The target surface covered here joins the protein's N-terminal stretch, a neighbouring helix and its C-terminal end, mixing greasy side chains with charged ones. It belongs to the addiction module toxin RelE from the Parcubacteria group, and the binder is a nanobody. Every structure and binding effect described is computed, and none is measured.

Target sequence: MKIVILFTVHTFLDKLDAPVRSEAYKLLDLLEQYGHSLSMPVAKPIGGGLWELRLTGRPQIRMLYSFCDGFPVVVIALQKQRSALPQSAIELAKRRFSEYCK

Starting nanobody: QVQLVESGGGLVQAGGSLRLSCAASGRYFYPPIMGWFRQAPGKEREIVGAIRIGRGRTYYADSVRGRVTISRDYAQNTVYLQMNSLKPEDTAVYYCAAKDSSSSGLSIKPSEYDYWGQGTQVTVSS

Co-folded model of the target and the binder:
Amino acid sequence: MKIVILFTVHTFLDKLDAPVRSEAYKLLDLLEQYGHSLSMPVAKPIGGGLWELRLTGRPQIRMLYSFCDGFPVVVIALQKQRSALPQSAIELAKRRFSEYCK
Amino acid sequence: QVQLVESGGGLVQAGGSLRLSCAASGRYFYPPIMGWFRQAPGKEREIVGAIRIGRGRTYYADSVRGRVTISRDYAQNTVYLQMNSLKPEDTAVYYCAAKDSSSSGLSIKPSEYDYWGQGTQVTVSS
Repeated sequence: MKIVILFTVHTFLDKLDAPVRSEAYKLLDLLEQYGHSLSMPVAKPIGGGLWELRLTGRPQIRMLYSFCDGFPVVVIALQKQRSALPQSAIELAKRRFSEYCK
Repeated sequence: QVQLVESGGGLVQAGGSLRLSCAASGRYFYPPIMGWFRQAPGKEREIVGAIRIGRGRTYYADSVRGRVTISRDYAQNTVYLQMNSLKPEDTAVYYCAAKDSSSSGLSIKPSEYDYWGQGTQVTVSS
């Protein structure tokens, strides 16, 4: 299954320490393999067609994605600082996805 | 690591044709907009044309309109520039470029492209 990550996600991942980056790519490989079948604890739906890929531990990394023509597009990666995702990140994810998948 | 790699450049006689290729590589890298630029010696880098993924919209600079075609192979993640009726003034290094967002459309400004290849030389002899 095809999976896409945006340039800003590539940039974020490149700045991670090597062990953390490796774990993040393992999650992306699972998303590529399972797509819509990927579920908790690894993937969580967050509404409006948006999903959260979850790297637990330290640091806590979140990658937000949605599906374009059946394949996932990862539009944001961030380090989670608080218990909830910022609403601004969710709105940015929706905007980036709509600009990619027209 | 994200890479754009151009190929297909070379020497061609005026009136001839050449097909350039730009292979996009990188784990999960599929940019929504790809473009071709060129730079002749002593000149600024200029747009040749660009294409939007999915809907296939294209733009061509006036200097090449009617003589070039941009196409995309999604399976190979490759964009092509077919150039026909080549002229000596088409001599330049040709660069492939990509944008991560379609929000500004098919931009002609090099500063709006996020990724660049290293270029391929095209030389058109008289």

Numbering is sequential along each chain. Mutations are always in the binder, and each mutant is compared with the parent sequence, the best design so far.

## Position 55

The starting nanobody has no reliable pose, so its contacts are unknown. What does R55Y, trading a positive charge for a ring in CDR2, do? The mutant ranks lower. Its placement is also uncertain, leaving no contacts to explain why.

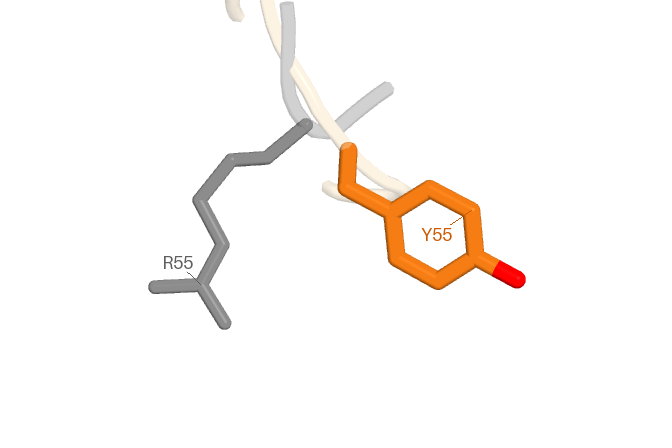
R55Y, with the old binder laid onto the new pose and no target residue near enough to draw; close-ups show old side chains gray, new ones orange and target residues blue. Only one of the repeated predictions is pictured each time, with dashes for its possible hydrogen bonds; only those that persist from model to model count as bonds in the text.

## Position 114

Does removing a negative charge from CDR3 with D114T matter? Predicted binding is about the same. The pose remains unsettled, and the parent stays.

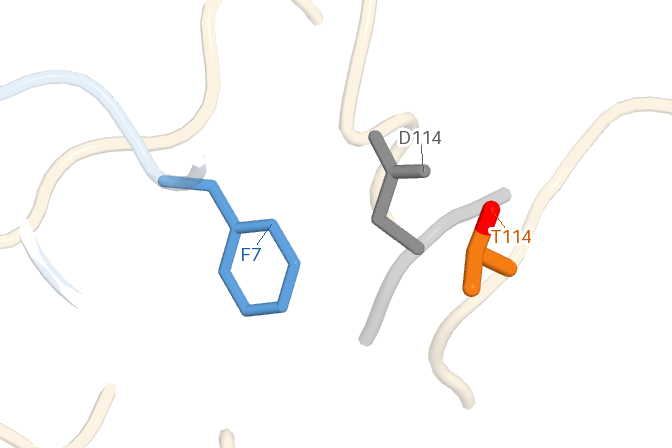
D114T with target F7.

## Position 100

What about D100M, which replaces another CDR3 acid with a long, greasy chain? It is predicted to impair binding. Again there is no dependable structure to interpret.

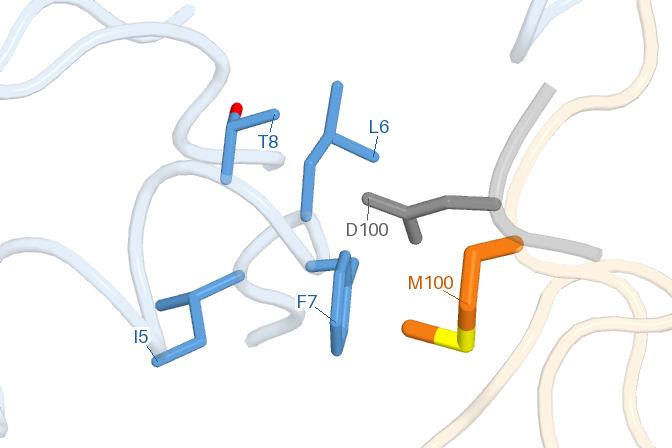
D100M with target I5, L6, F7 and T8.

## Positions 27, 30 and 55

How does R27K+Y30G+R55K fare, swapping two arginines for lysines and removing a CDR1 ring? It is predicted to bind far more tightly and becomes the parent sequence.

A credible pose emerges. Binder K27 rests on target Y25 and forms a salt bridge with D29, while binder G30 makes a backbone hydrogen bond with target I5. Binder K55 pairs with target D69 and lies against C101 and K102. Glycine may let the two backbones approach, but no mutation can be credited alone.

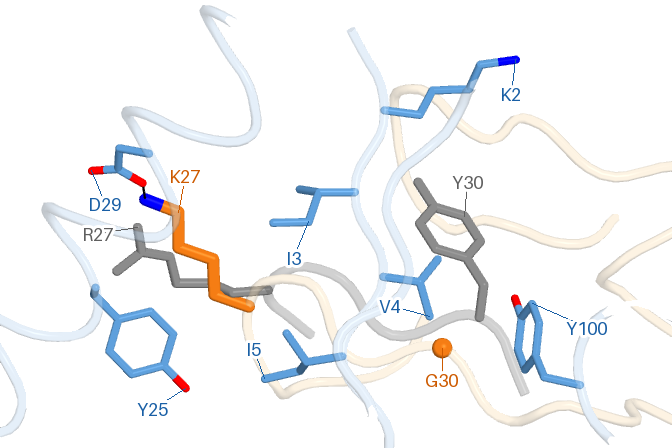
Y30G and R27K with target I5, Y25, D29 and nearby residues.

## Positions 27 and 103

Binder K27 touches target Y25 and D29, while binder S103 only grazes target E99. Does K27R+S103G change anything? The mutant ranks about level, so the parent stays. Arginine keeps both contacts, suggesting that either positive side chain serves, and glycine still brushes E99.

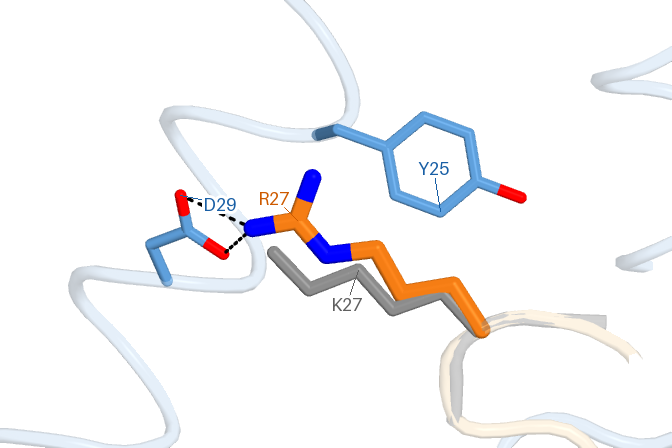
K27R with target Y25 and D29.

## Position 52

Binder R52 hydrogen-bonds to the backbone of target E99 and lies against K102, despite their like charges. What happens when R52E reverses its charge? Predicted binding diminishes sharply, and the pose becomes unreliable. Glutamate cannot donate that hydrogen bond and may be repelled by E99, which could outweigh any attraction to K102.

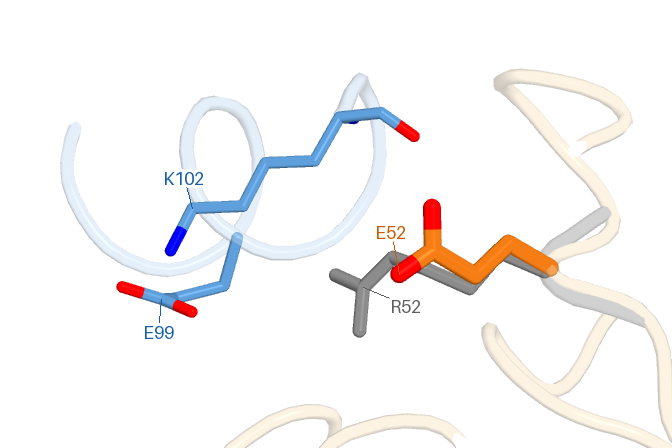
R52E, laid onto the parent's pose, with target E99 and K102.

## Position 32

Binder P32 sits against target Y100. How does the larger, more flexible leucine of P32L do? It is a poorer predicted binder. Leucine touches target E99 as well as Y100, and contacts form elsewhere with target F7 and V4. However, binder F29 leaves target L6 and binder R52 slips off target K102, so proline may help hold the loops in shape.

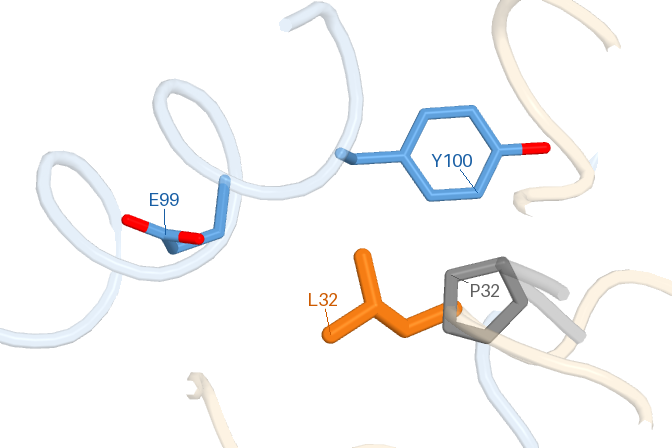
P32L with target E99 and Y100.

## Positions 54 and 102

Binder G54 skims target C68, D69, F71 and Y100, and binder S102 rests on target E99. What follows from G54P+S102L? The mutant is predicted to bind more weakly. The proline meets target Y100 and the leucine target R96, but binder K55 loses its packing against target D69. Proline may constrain CDR2 awkwardly, though the two effects cannot be separated here.

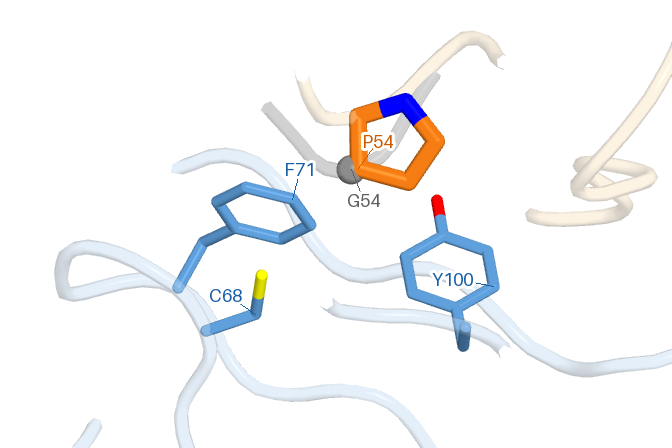
G54P with target C68, F71 and Y100.

## Position 115

Binder Y115 leans on target F7. Can leucine take its place in Y115L? This mutant ranks lower. Leucine still touches F7, and binder D100 gains a hydrogen bond to the backbone of target T8, but binder K55 again loses packing against target D69. A ring may suit F7 better, although the contacts leave the cause unclear.

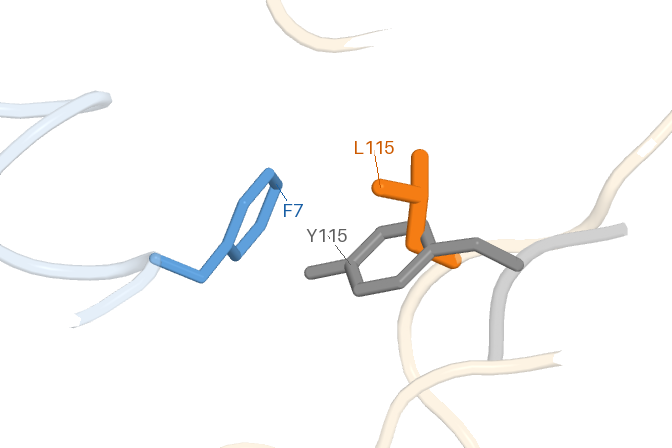
Y115L with target F7.

## Position 28

Binder Y28 nestles among target I3, I5, Y25, L28 and E32, hydrogen-bonding to D29, E32 and the I5 backbone. With two acids nearby, how does Y28R fare? It is predicted to impair binding severely, and no trustworthy pose remains. The site probably needs a ring against its greasy residues along with a polar tip for the acids.

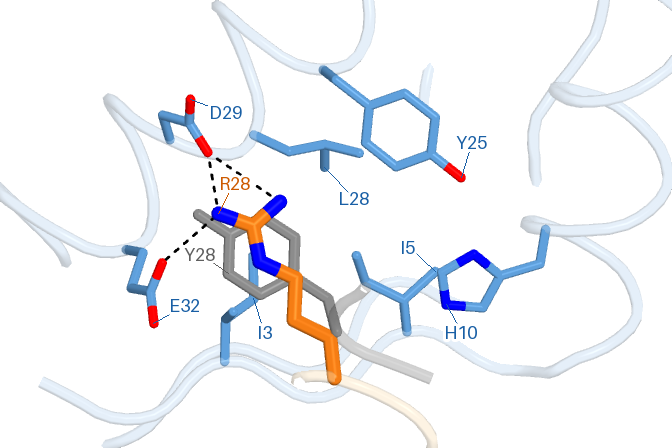
Y28R with target I3, I5, Y25, L28, D29 and E32.

## Positions 53 and 100

Binder I53 contacts target Y100, and binder D100 lies against target F7. What does I53G+D100V bring? It is predicted to improve binding and is carried forward as the parent sequence.

Valine gives F7 a nonpolar neighbour, while binder G53 hardly reaches the target. The backbone of binder G54 now hydrogen-bonds to target Y100, and binder Y74 moves from target F71 to V4. Binder P32 and R52 lose their packing on target Y100 and K102, respectively. Either mutation could be responsible, and greasiness alone may not suffice at 100, since methionine ranked lower in the starting nanobody.

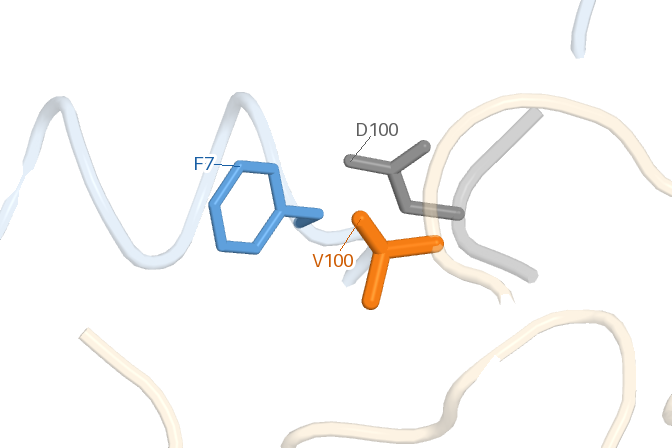
D100V with target F7.

## Positions 28, 102 and 103

Binder Y28 still occupies its site, binder S102 grazes target E99, and binder S103 hydrogen-bonds to that residue's backbone. How does Y28L+S102N+S103T compare? It ranks far lower and cannot be placed reliably. Leucine lacks both the ring and the hydroxyl of tyrosine, a plausible cause, though the serine replacements may contribute.

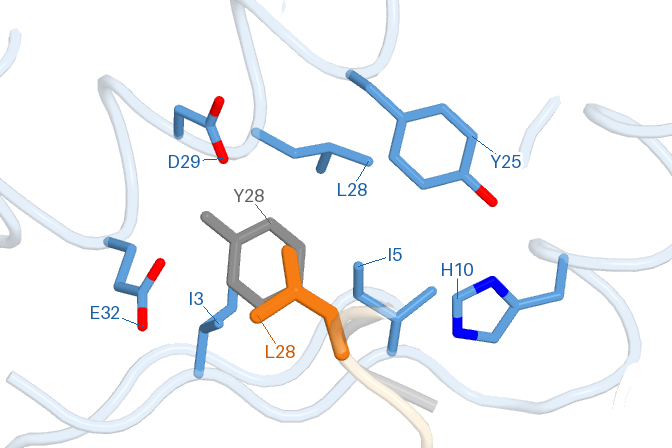
Y28L with target I3, I5, Y25, L28, D29 and E32.

## Position 102

Binder S102 makes only glancing contact with target E99. What does S102L do by itself? It is predicted to boost binding and becomes the parent sequence. Leucine reaches target L6, R96, E99 and Y100, probably covering nonpolar surface that serine left open. The earlier loss with G54P+S102L may therefore reflect the proline or the different parent.

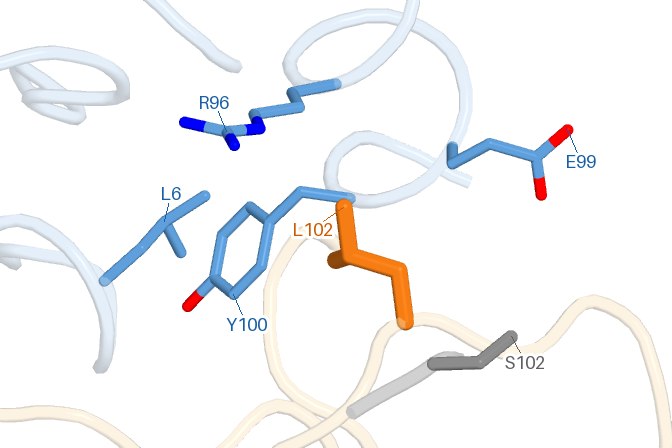
S102L with target L6, R96, E99 and Y100.

## Positions 28 and 29

Next to binder Y28 and its many contacts, F29 touches target L6, F7 and H10. What is the effect of Y28R+F29Y? The mutant is a much poorer predicted binder.

Arginine forms salt bridges with target D29 and E32 and keeps I3 and I5, but no longer packs against Y25, L28 or E32. The new tyrosine retains only target F7. Binder K27 loses both partners, and G30 its backbone bond. The added salt bridges apparently cannot make up for a loosened CDR1.

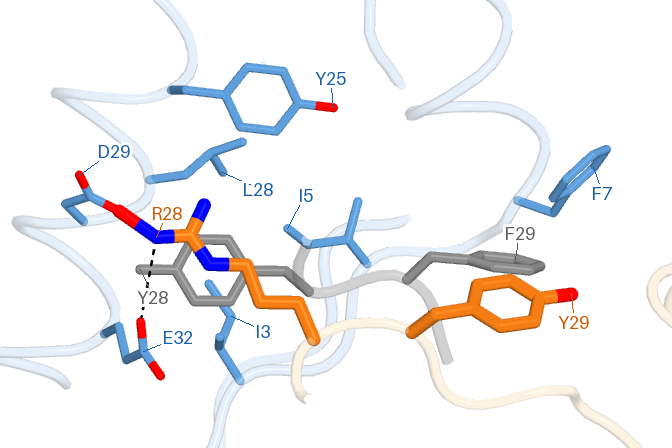
Y28R and F29Y with target I3, I5, F7, Y25, L28, D29 and E32.

## Positions 53, 104 and 115

Binder G53 brushes target Y100 and K102, binder S104 brushes target E99 and K102, and binder Y115 rests on target F7. Where does G53Q+S104G+Y115W rank? It falls far lower, without a dependable pose. Glutamine or tryptophan might crowd the interface, but no contacts are available to identify the cause.

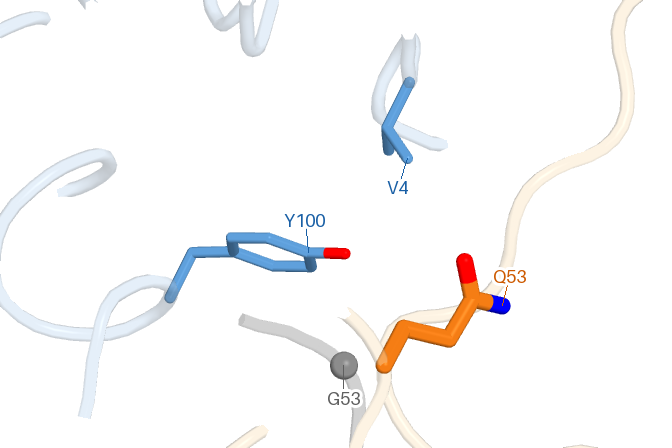
G53Q, laid onto the parent's pose, with target V4 and Y100.

## Positions 26 and 30

Binder G26 just reaches target H10, and binder G30 pairs with the backbone of target I5. What happens when G26H+G30D gives both a side chain? The mutant is predicted to bind far more weakly, and its placement is uncertain. A side chain at 30 may obstruct the backbone pairing, though histidine could also interfere.

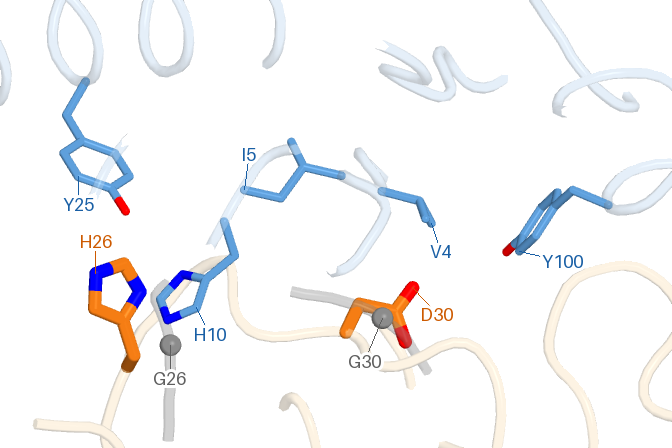
G30D and G26H with target V4, I5, H10, Y25 and Y100.

## Other side chains at 26 and 30

How do the same glycines, beside target H10 and I5, respond to G26N+G30K, with a positive charge at 30? Predicted binding is greatly diminished, again with no reliable pose. Since both charges give this result, space or backbone flexibility probably matters more, at one position or both.

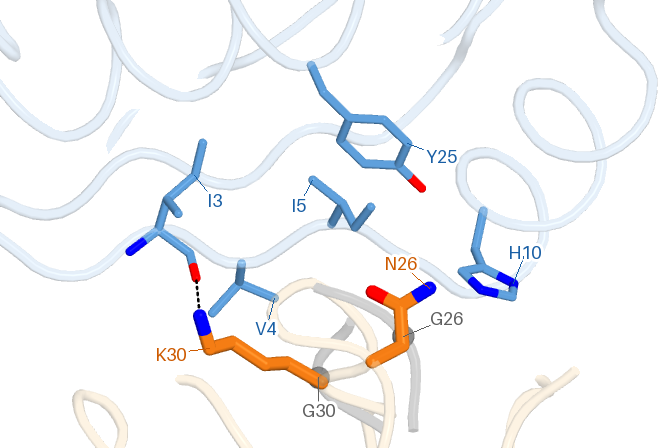
G30K and G26N with target I3, V4, I5, H10 and Y25.

## What the target favors

The best design combines R27K+Y30G+R55K, I53G+D100V and S102L. It ranks far above the start and has a confidently modelled interface.

Its sequence: QVQLVESGGGLVQAGGSLRLSCAASGKYFGPPIMGWFRQAPGKEREIVGAIRGGKGRTYYADSVRGRVTISRDYAQNTVYLQMNSLKPEDTAVYYCAAKVSLSSGLSIKPSEYDYWGQGTQVTVSS

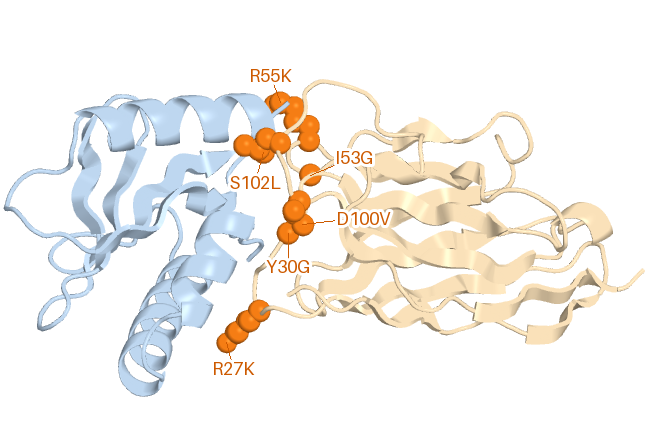
The whole complex, with the target pale blue, the binder pale orange and side chains that differ from the start as orange spheres.

The predictions favor a CDR1 that pairs with the backbone of target I5. Binder position 28 prefers tyrosine, which covers target I3, I5, Y25 and L28 while hydrogen-bonding to D29. Lysine or arginine at 27 also pairs with that acid, and glycines at 26 and 30 are best kept.

Target F7 gathers nonpolar and aromatic partners: binder V2, F29, V100 and Y115. Leucine at binder 102 covers the patch around target L6 and Y100. In CDR2, the favored arrangement keeps R52, has glycines at 53 and 54, and places lysine at 55 against target D69 and the C-terminus.

The predictions argue against glutamate at binder 52, leucine at 32 or 115, and trading the ring at 28 for a charge. Extra contacts are a poor guide when they come at the cost of existing ones elsewhere.